Side-chain substitutions in a minibinder against pyridoxamine 5'-phosphate oxidase

The target is pyridoxamine 5'-phosphate oxidase, with this sequence: MTPPPTLAEVRAEAFRRLAHGVADRRSAFHTPALATLGPDGAPAIRTLVLRGFDPGTRTLALHTDRRSGKWAELAAEPRAALHAYDAAAQVQLRLSGRAALHAGDAVAAAAWAGSGPGSRLSYGIAPAPGTPVPEPPPAPREAEGGGEAHFAVILLRFDRMEWLHLHHAGHRRARFHWRPEGLEETWLVP

The starting minibinder has this sequence: NLEEELEEVYKEGEKLIKKAKPKYQKRLKAGLKEAAKYEGEESLGIARIVLQFVKNRPELDAQ

Predicted starting complex, target first:
């Protein structure tokens, strides 16, 4: 019989899942959903790739195109949420925090230098993401260049995390809130 | 303390950048130094994230 996890163990496991999401493209946490405040205050959401995570400062790194809707949305309202779910483990994380935007600066340049050629291709295409077109465009061509000018990094620092574990014998839910005076953590009714 | 953690990141970063191809070294160093424009945990977070960009990219390594 295994004792139930402590809140500290839940927090550590959640952080390991985020770190694994960066490291392994097969992880369900590699492709989380990012929620932003869209036009007219409506929610906007999309999948993107988790590119970095520092547990000590609770900072996530995401890559984006500065021409995209999410870039403009975060520039207007930096509060954002991130959601990830692993169906095999039946574990969900919800993170809330504020985004800092980096484009045309040394952070973006370093991230671009570390990016692989395949991941760079989409940033070089002429029409911005979201541009209406009459038919599906062809796959990006390697020779175009210039994509670095559109490349950007989102650094999401979260100060709230909710963990949910779905189980037929009983669900468990926990909340973590990092305040200036310290970490508040508690079990919640699932 | 925060200042000590930042110094450790910079020291590790300098070692890794020396192993990177020359064409990347200047921009990777600038990326780490960008953290100095920020304060507190934000500065440390930037520095540590940039360090991750360096660590796991074999194409950045020089012979």
């Amino acid at each position: 019989m295994t004792p139930p996890p402590t809140l500290a163990e839940v927090r550590a496991e959640a952080f390991r899942r985020l770190a694994h999401g960066v490291a392994d493209r097969r992880s369900a946490f590699h492709t989380p959903a990012l929620a932003t405040l869209g036009p007219d205050g409506a929610p906007a959401i999309r999948t993107l790739v988790l590119r970095g995570f520092d547990p000590g400062t609770r900072t996530l790194a995401l890559h984006t195109d500065r021409r995209s809707g999410k870039w403009a949305e975060l520039a207007a309202e930096p509060r954002a949420a991130l959601h990830a779910y692993d169906a095999a483990a039946q574990v969900q994380l919800r993170l809330s925090g504020r985004a800092a935007l980096h484009a045309g600066d040394a952070v973006a340049a370093a991230a671009w230098a570390g990016s692989g050629p395949g991941s760079r291709l989409s940033y070089g295409i002429a029409p911005a993401p979201g541009t209406p077109v009459p038919e599906p465009p062809p796959a990006p061509r390697e020779a175009e260049g210039g994509g670095e000018a559109h490349f950007a990094v989102i650094l999401l620092r979260f100060d709230r995390m909710e963990w949910l574990h779905l189980h037929h014998a009983g669900h468990r839910r926990a909340r973590f809130h990092w305040r200036p005076e310290g970490l508040e953590e508690t079990w919640l009714v699932p | 303390n925060l200042e000590e953690e930042l110094e450790e990141v910079y020291k590790e970063g300098e070692k890794l950048i020396k192993k990177a191809k020359p064409k990347y070294q200047k921009r990777l160093k600038a990326g780490l130094k960008e953290a100095a424009k920020y304060e507190g945990e934000e500065s440390l977070g930037i520095a540590r994230i940039v360090l991750q960009f360096v660590k796991n990219r074999p194409e950045l390594d020089a012979q």

All structures and binding effects described here are computed rather than measured.

The first variant carries L28A/Q52R, and the model predicts greatly impaired binding compared with the starting design. Originally, L28 in binder helix 2 rests against target A110, and Q52 in binder helix 3 hydrogen-bonds to the backbone of target F53. The variant cannot be placed reliably on the target, so its contacts are unknown. Alanine removes most of leucine's nonpolar surface, arginine replaces a neutral amide with a longer, charged group, and either could be responsible. The starting design remains the running best.

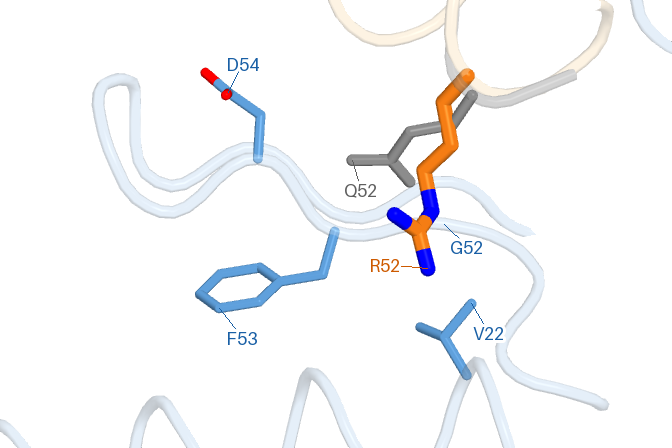
Binder substitution Q52R is shown with the old side chain in gray, the new one in orange, and target V22, G52, F53 and D54 in blue. Only one of the repeated predictions is pictured each time, with dashes for its possible hydrogen bonds; only those that persist from model to model count as bonds in the text.

With R27M/A30I/F53L in place, predicted binding falls steeply. Before the change, binder R27 touches target A113 and forms a salt bridge with target E148, binder A30 grazes target A106, and the ring of binder F53 lies against target A61, A110 and A111. No dependable pose emerges afterward. A broad ring may cover these small alanines better than leucine does, but the lost charge at position 27 and the added bulk at position 30 are also possible causes. The variant is dropped.

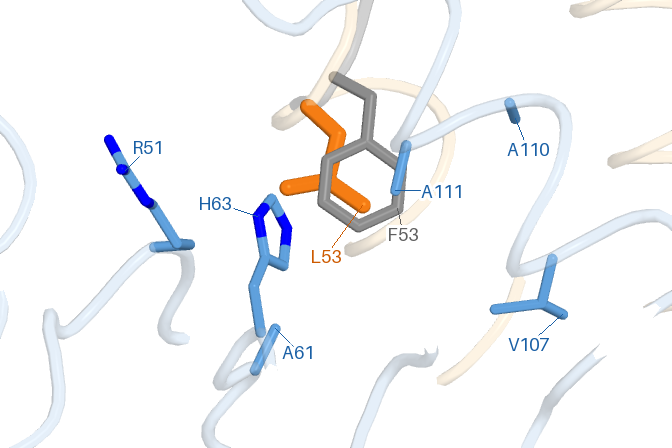
Binder substitution F53L is shown among target A61, H63, V107, A110 and A111.

Relative to the running best, R27A/F53Y strengthens the predicted association with the target. Binder A27 gives up the salt bridge and only brushes target A110 and A113. Binder Y53 keeps a ring against those parts of the target helix formed by A110 and A111, and trades contact with target A61 for packing and a hydrogen bond with target H63. Nearby, binder I49 exchanges target T59 for L155. Tyrosine plausibly suits this site because it offers a ring to the alanines and a hydroxyl to the histidine, although its effect cannot be separated from that of R27A. Both substitutions are carried forward.

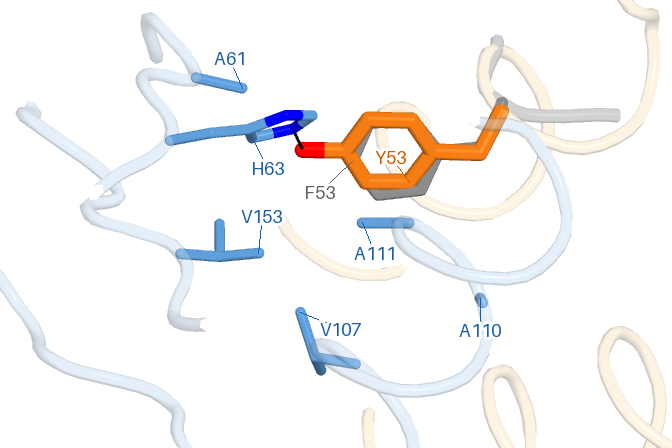
Binder substitution F53Y is shown among target A61, H63, A110 and A111.

For I49L, the model predicts impaired binding. In helix 3, binder I49 sits against target G52, F53, A61 and L155. Leucine keeps the first three, loses L155 and reaches target D54 and T59, while binder R57 gains a hydrogen bond to the backbone of target G114. The two side chains have the same size but branch at different carbons, so shape seems to matter: leucine exchanges a hydrophobic partner for more polar ones. The binder keeps I49.

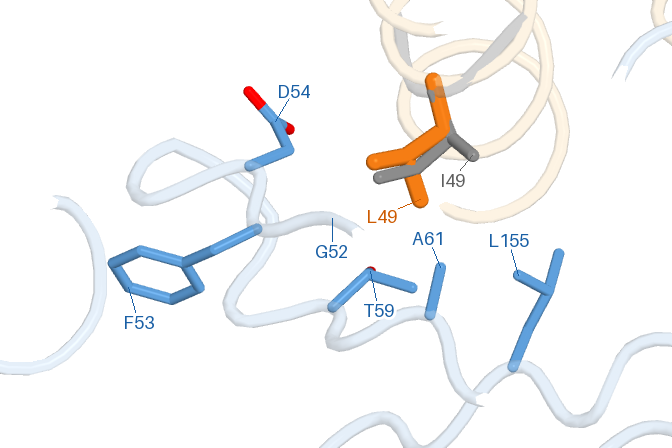
Binder substitution I49L is shown with target G52, F53, D54, T59, A61 and L155.

With Y53W in place, computed binding falls. Tryptophan still covers target A110 and A111, reaches target V107 and V153, and hydrogen-bonds to the backbone of target R51. However, the interactions with target H63 disappear, and binder I49 again loses target L155. The larger ring probably fits only by disturbing contacts worth more than those it adds. The binder keeps Y53.

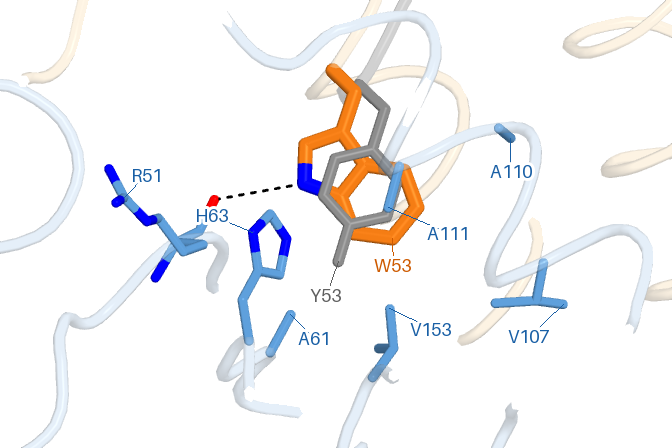
Binder substitution Y53W is shown with target R51, H63, V107, A110, A111 and V153.

Compared with the running best, E41T/I49W/E59D greatly weakens the modelled association. Binder E41 had formed a salt bridge with target R157, binder I49 had filled the site beside target A61 and L155, and binder E59 had no lasting partner. The variant's position on the target is too uncertain to assign contacts. Tryptophan may be too large for a site that already disfavors leucine, though the lost salt bridge could contribute. None of the three is kept.

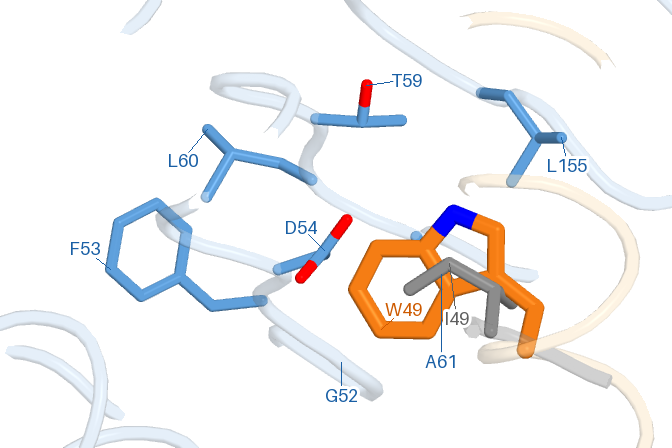
Binder substitution I49W is shown with target G52, F53, T59, A61 and L155.

The prediction for E34Q is essentially unaltered binding. In helix 2, binder E34 lies against target A106 and V107, with its negative charge close to that of target D105. Glutamine removes this pairing of like charges and hydrogen-bonds to D105 and to the backbone of A106 and V107. Binder R57 also gains a bond to the backbone of target G114. The local chemistry looks more favorable, so the contacts do not explain the level result. The substitution is not adopted here.

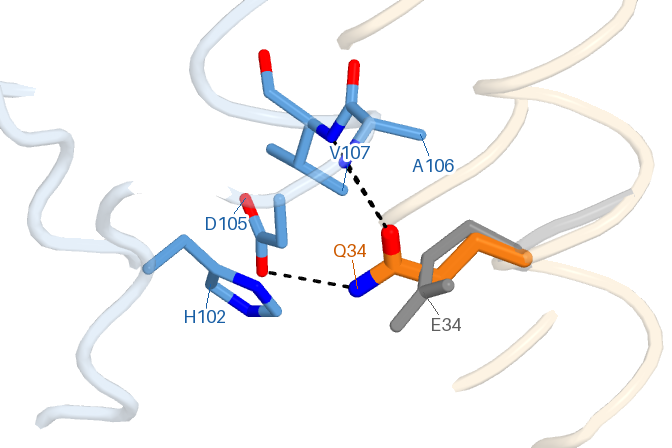
Binder substitution E34Q is shown beside target H102, D105, A106 and V107.

With Y38F in place, predicted binding stays about level. This binder loop residue leans on target H102 with or without its hydroxyl, which suggests that the ring supplies the contact. The bond from binder R57 to target G114 appears here too, without evident benefit. The running best is unchanged.

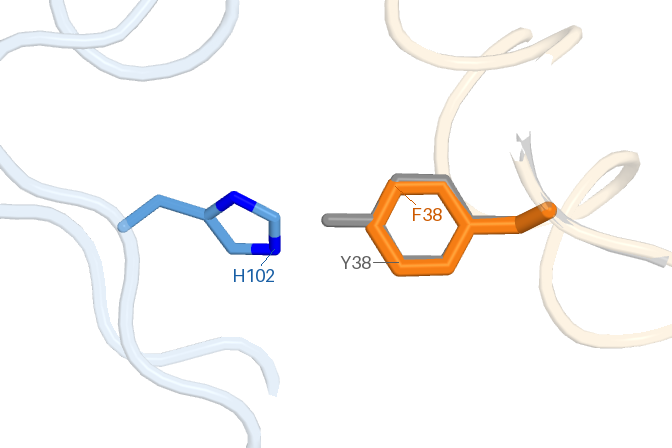
Binder substitution Y38F is shown beside target H102.

Relative to the running best, E34Q/E39D does not appreciably alter the computed association. Binder Q34 again replaces the like-charge pairing with hydrogen bonds to target D105 and the adjoining backbone. Binder loop position 39 makes no persistent contact as either acid. Elsewhere, binder R57 gains its bond to target G114 while binder I49 loses target L155, so small gains and losses may cancel. The variant is set aside.

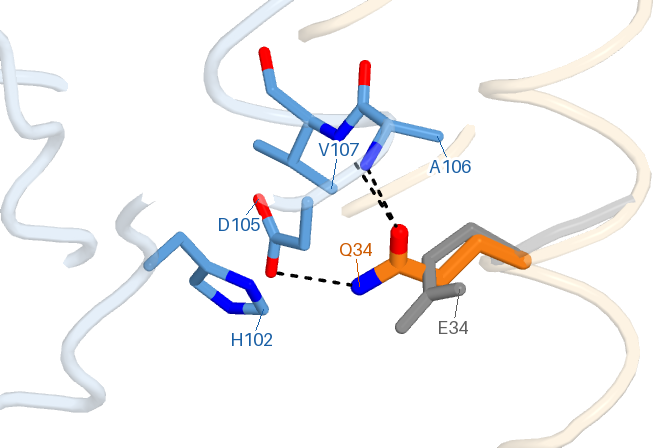
Binder substitution E34Q, from E34Q/E39D, is shown with target H102, D105, A106 and V107.

For E34Q/Y38F, the model returns much the same binding. Binder Q34 now hydrogen-bonds to target H102 as well as D105 and the backbone of A106, and binder F38 preserves the ring contact with H102. Two substitutions that are neutral separately remain neutral together, and the running best stands.

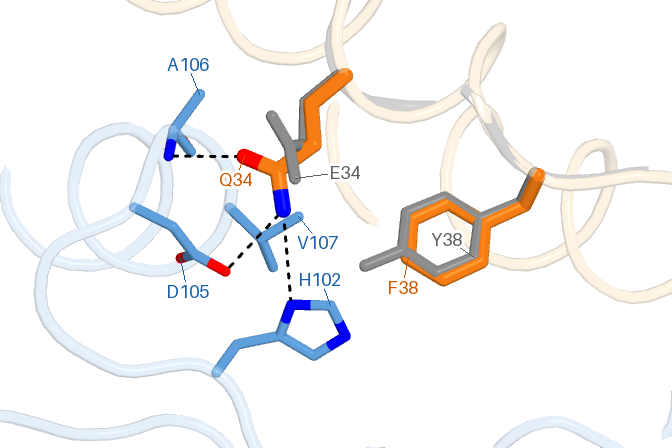
Binder substitutions E34Q/Y38F are shown with target H102, D105, A106 and V107.

With K11A/E34Q/Y38F in place, expected binding again holds roughly steady. Binder Q34 bonds to target D105 and the backbone of target A106, and binder F38 stays against target H102. Position 11, in binder helix 1, has no stable contact as lysine or alanine, which is consistent with its making little difference. This variant is also set aside.

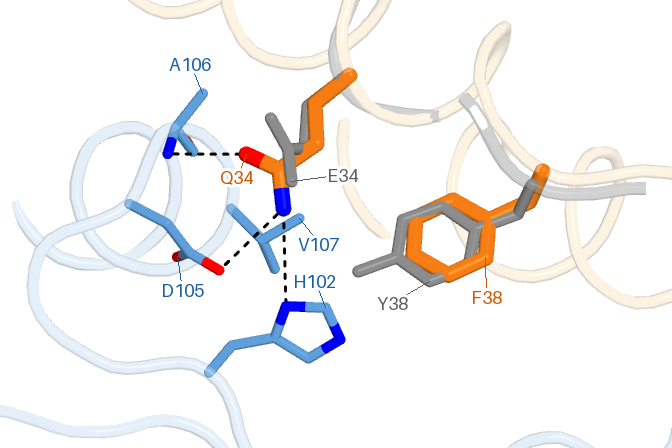
Binder substitutions E34Q/Y38F, from K11A/E34Q/Y38F, are shown with target H102, D105, A106 and V107.

Against the running best, G45K/Y53V/E59D sharply weakens the predicted association. Binder G45, in helix 3, lies just within reach of target D54, T57 and T59, while binder E59 does not engage the target. The model finds no trustworthy placement for the variant. Lysine may crowd a close approach that glycine allows, and valine has neither the ring that binder Y53 lays on target A110 and A111 nor the hydroxyl for target H63. Either could account for the loss, and nothing is kept.

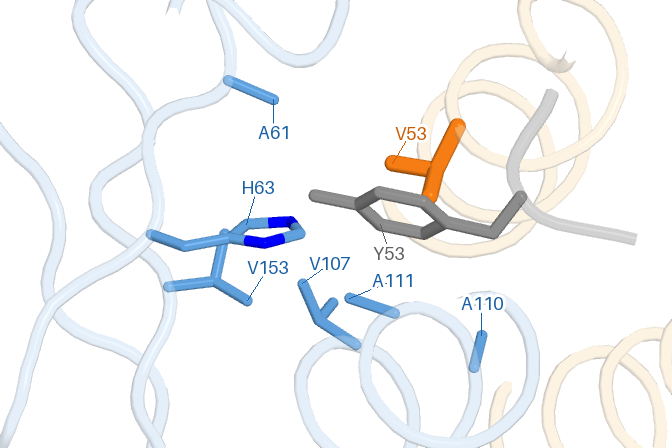
Binder substitution Y53V is shown among target A61, H63, A110 and A111.

The computed result for I49L/E59K is impaired binding. Binder position 59 stays out of steady contact despite its reversed charge. Binder L49 behaves as it did alone, leaving target L155 and touching target D54 and T59. The repeated pattern points to leucine as the likely cause, and the running best is retained.

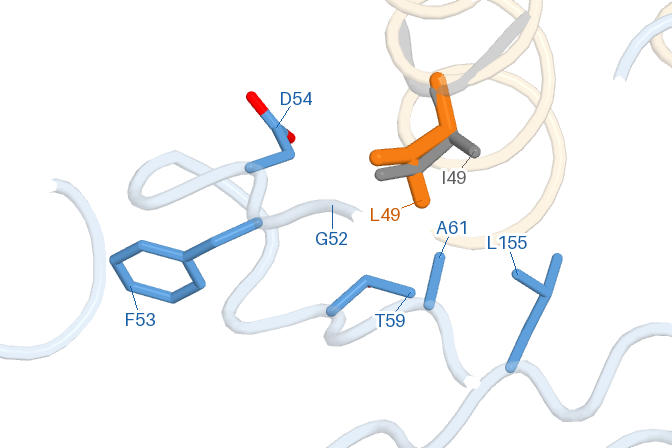
Binder substitution I49L, from I49L/E59K, is shown with target G52, F53, D54, T59, A61 and L155.

With E41L/Q52T/R57V in place, modelled binding stays about level. Binder L41 loses the salt bridge to target R157 and only skims target T57, R58 and R157. Binder T52 loses the bond to the backbone of target F53. Binder V57 lightly touches target A113 and G114, where arginine had no consistent contact. The pose shifts, bringing binder L28 against target A110 and binder I49 against target T59. This new packing may offset the lost polar interactions, which appear dispensable in this combination. The variant is not carried forward.

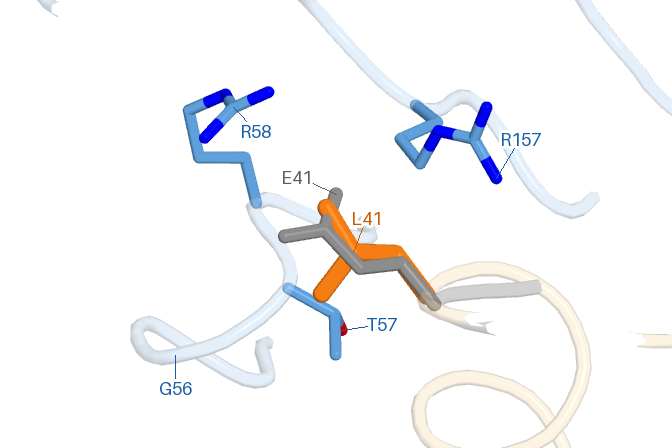
Binder substitution E41L is shown beside target G56, T57, R58 and R157.

Relative to the running best, E34Q/S43R/I46T strengthens the computed association. Binder Q34 replaces the like-charge pairing with hydrogen bonds to target H102, D105 and the backbone of A106 and V107. In binder helix 3, position 43 has no regular partner before or after. Binder I46 had only glancing contact with target H102, V107 and L155, whereas the smaller T46 settles against L155. Because E34Q alone is neutral, the gain probably needs at least one of the other substitutions. A better fit at position 46 is plausible, but no variant isolates it. All three enter the running best.

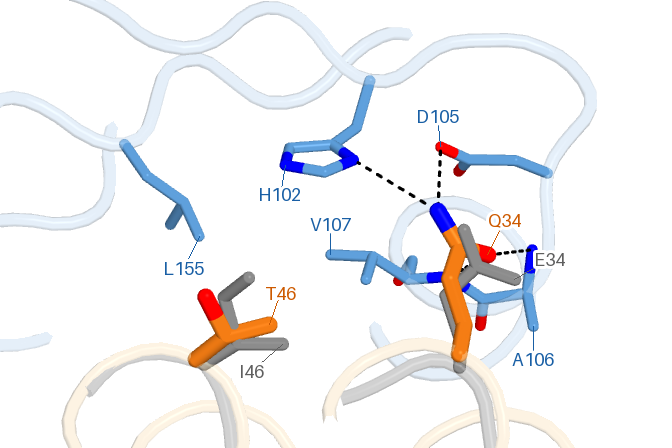
Binder substitutions E34Q/I46T are shown with target H102, D105, A106, V107 and L155.

For P58V, the model predicts improved binding. Neither proline nor valine at this position in binder helix 3 makes sustained contact with the target, so the effect appears indirect. Binder L28 gains contact with target A110 and A113, binder A27 moves from target A110 to A109, and binder Q34 loses its bond to target H102. Proline restricts the backbone and lacks the amide hydrogen used in helical hydrogen bonds, so replacing it may relax the end of helix 3 and let helix 2 seat more closely. P58V is carried forward.

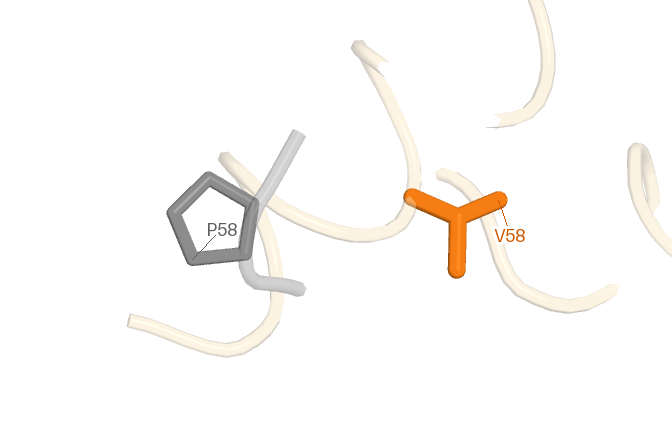
Binder substitution P58V is shown with the old binder laid onto the new pose and no target residue near enough to draw.

With L28G/L44R/Y53L in place, predicted binding falls a long way. In the running best, binder L28 covers target A110 and A113, binder L44 meets target T57, and binder Y53 spans target H63, A110 and A111. The variant yields no credible pose. Glycine removes packing and can destabilize a helix, arginine puts a charge at a formerly uncharged contact, and leucine cannot hydrogen-bond to the histidine. Their shares in the loss cannot be separated, and all are discarded.

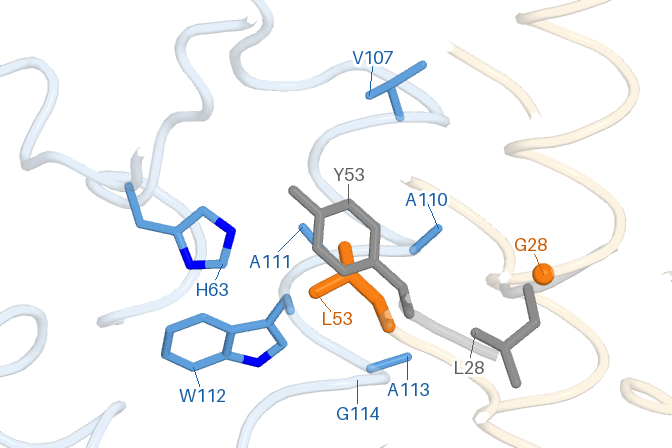
Binder substitutions L28G/Y53L are shown laid onto the earlier design's pose, beside target H63, A110, A111 and A113.

Compared with the running best, Y53T/R57M greatly weakens the expected association. Binder T53 retains target A110 but loses H63 and A111. Binder R57 had hydrogen-bonded to the backbone of target A113 and S115 while lying near the like charge of target R120. Methionine removes both features and rests against target A113 and G114. Helix 2 also loosens, as binder Y24, A27 and L28 lose target A113, A109 and A110, respectively. Every variant lacking an aromatic ring at binder position 53 fares much worse, which implicates Y53T, although each also carries other substitutions. The running best is unchanged.

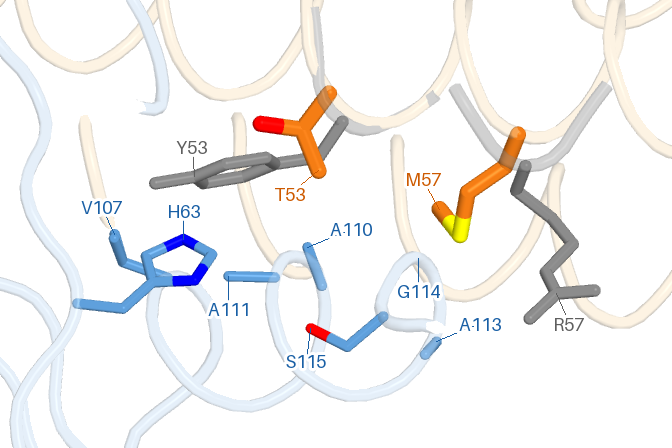
Binder substitutions Y53T/R57M are shown with target H63, A110, A111, A113, G114 and S115.

The best design overall carries R27A/E34Q/S43R/I46T/F53Y/P58V. It is predicted to bind far better than the starting design, and its interface is modelled with confidence. Its sequence is: NLEEELEEVYKEGEKLIKKAKPKYQKALKAGLKQAAKYEGEERLGTARIVLQYVKNRVELDAQ

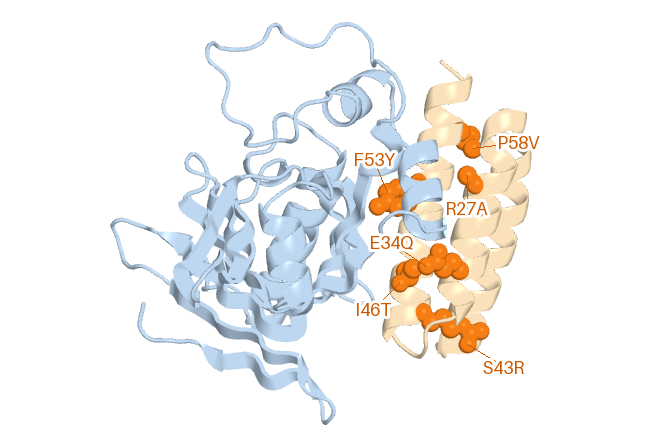
The whole final complex is shown with the target in pale blue, the binder in pale orange, and side chains that differ from the start as orange spheres.

The predictions favor an interface built around binder positions 49 and 53 in helix 3. Position 53 is best served by tyrosine, with its ring against target A110 and A111 and a hydrogen bond to target H63. Position 49 favors isoleucine, whose shape fits among target G52, F53, A61 and L155. In helix 2, binder Y24, A27 and L28 supply nonpolar surface for target A109, A110 and A113, and valine is preferred to proline at binder position 58, apparently because it helps this surface seat.

Around this center, the predictions favor binder Q34 beside target D105, T46 against target L155 and the noncontacting R43 as a set, with no gain from Q34 alone. Either tyrosine or phenylalanine at binder position 38 serves target H102. Binder E41 pairs with target R58 and R157, and binder R48 with target D54, although E41 is replaceable in one combination and R48 is untested. The clearest things to avoid are leucine at binder position 49 and tryptophan at 53. On the less direct evidence of combined substitutions, the predictions also disfavor a nonaromatic residue at 53, bulky residues at 45 or 49, and shortening binder L28.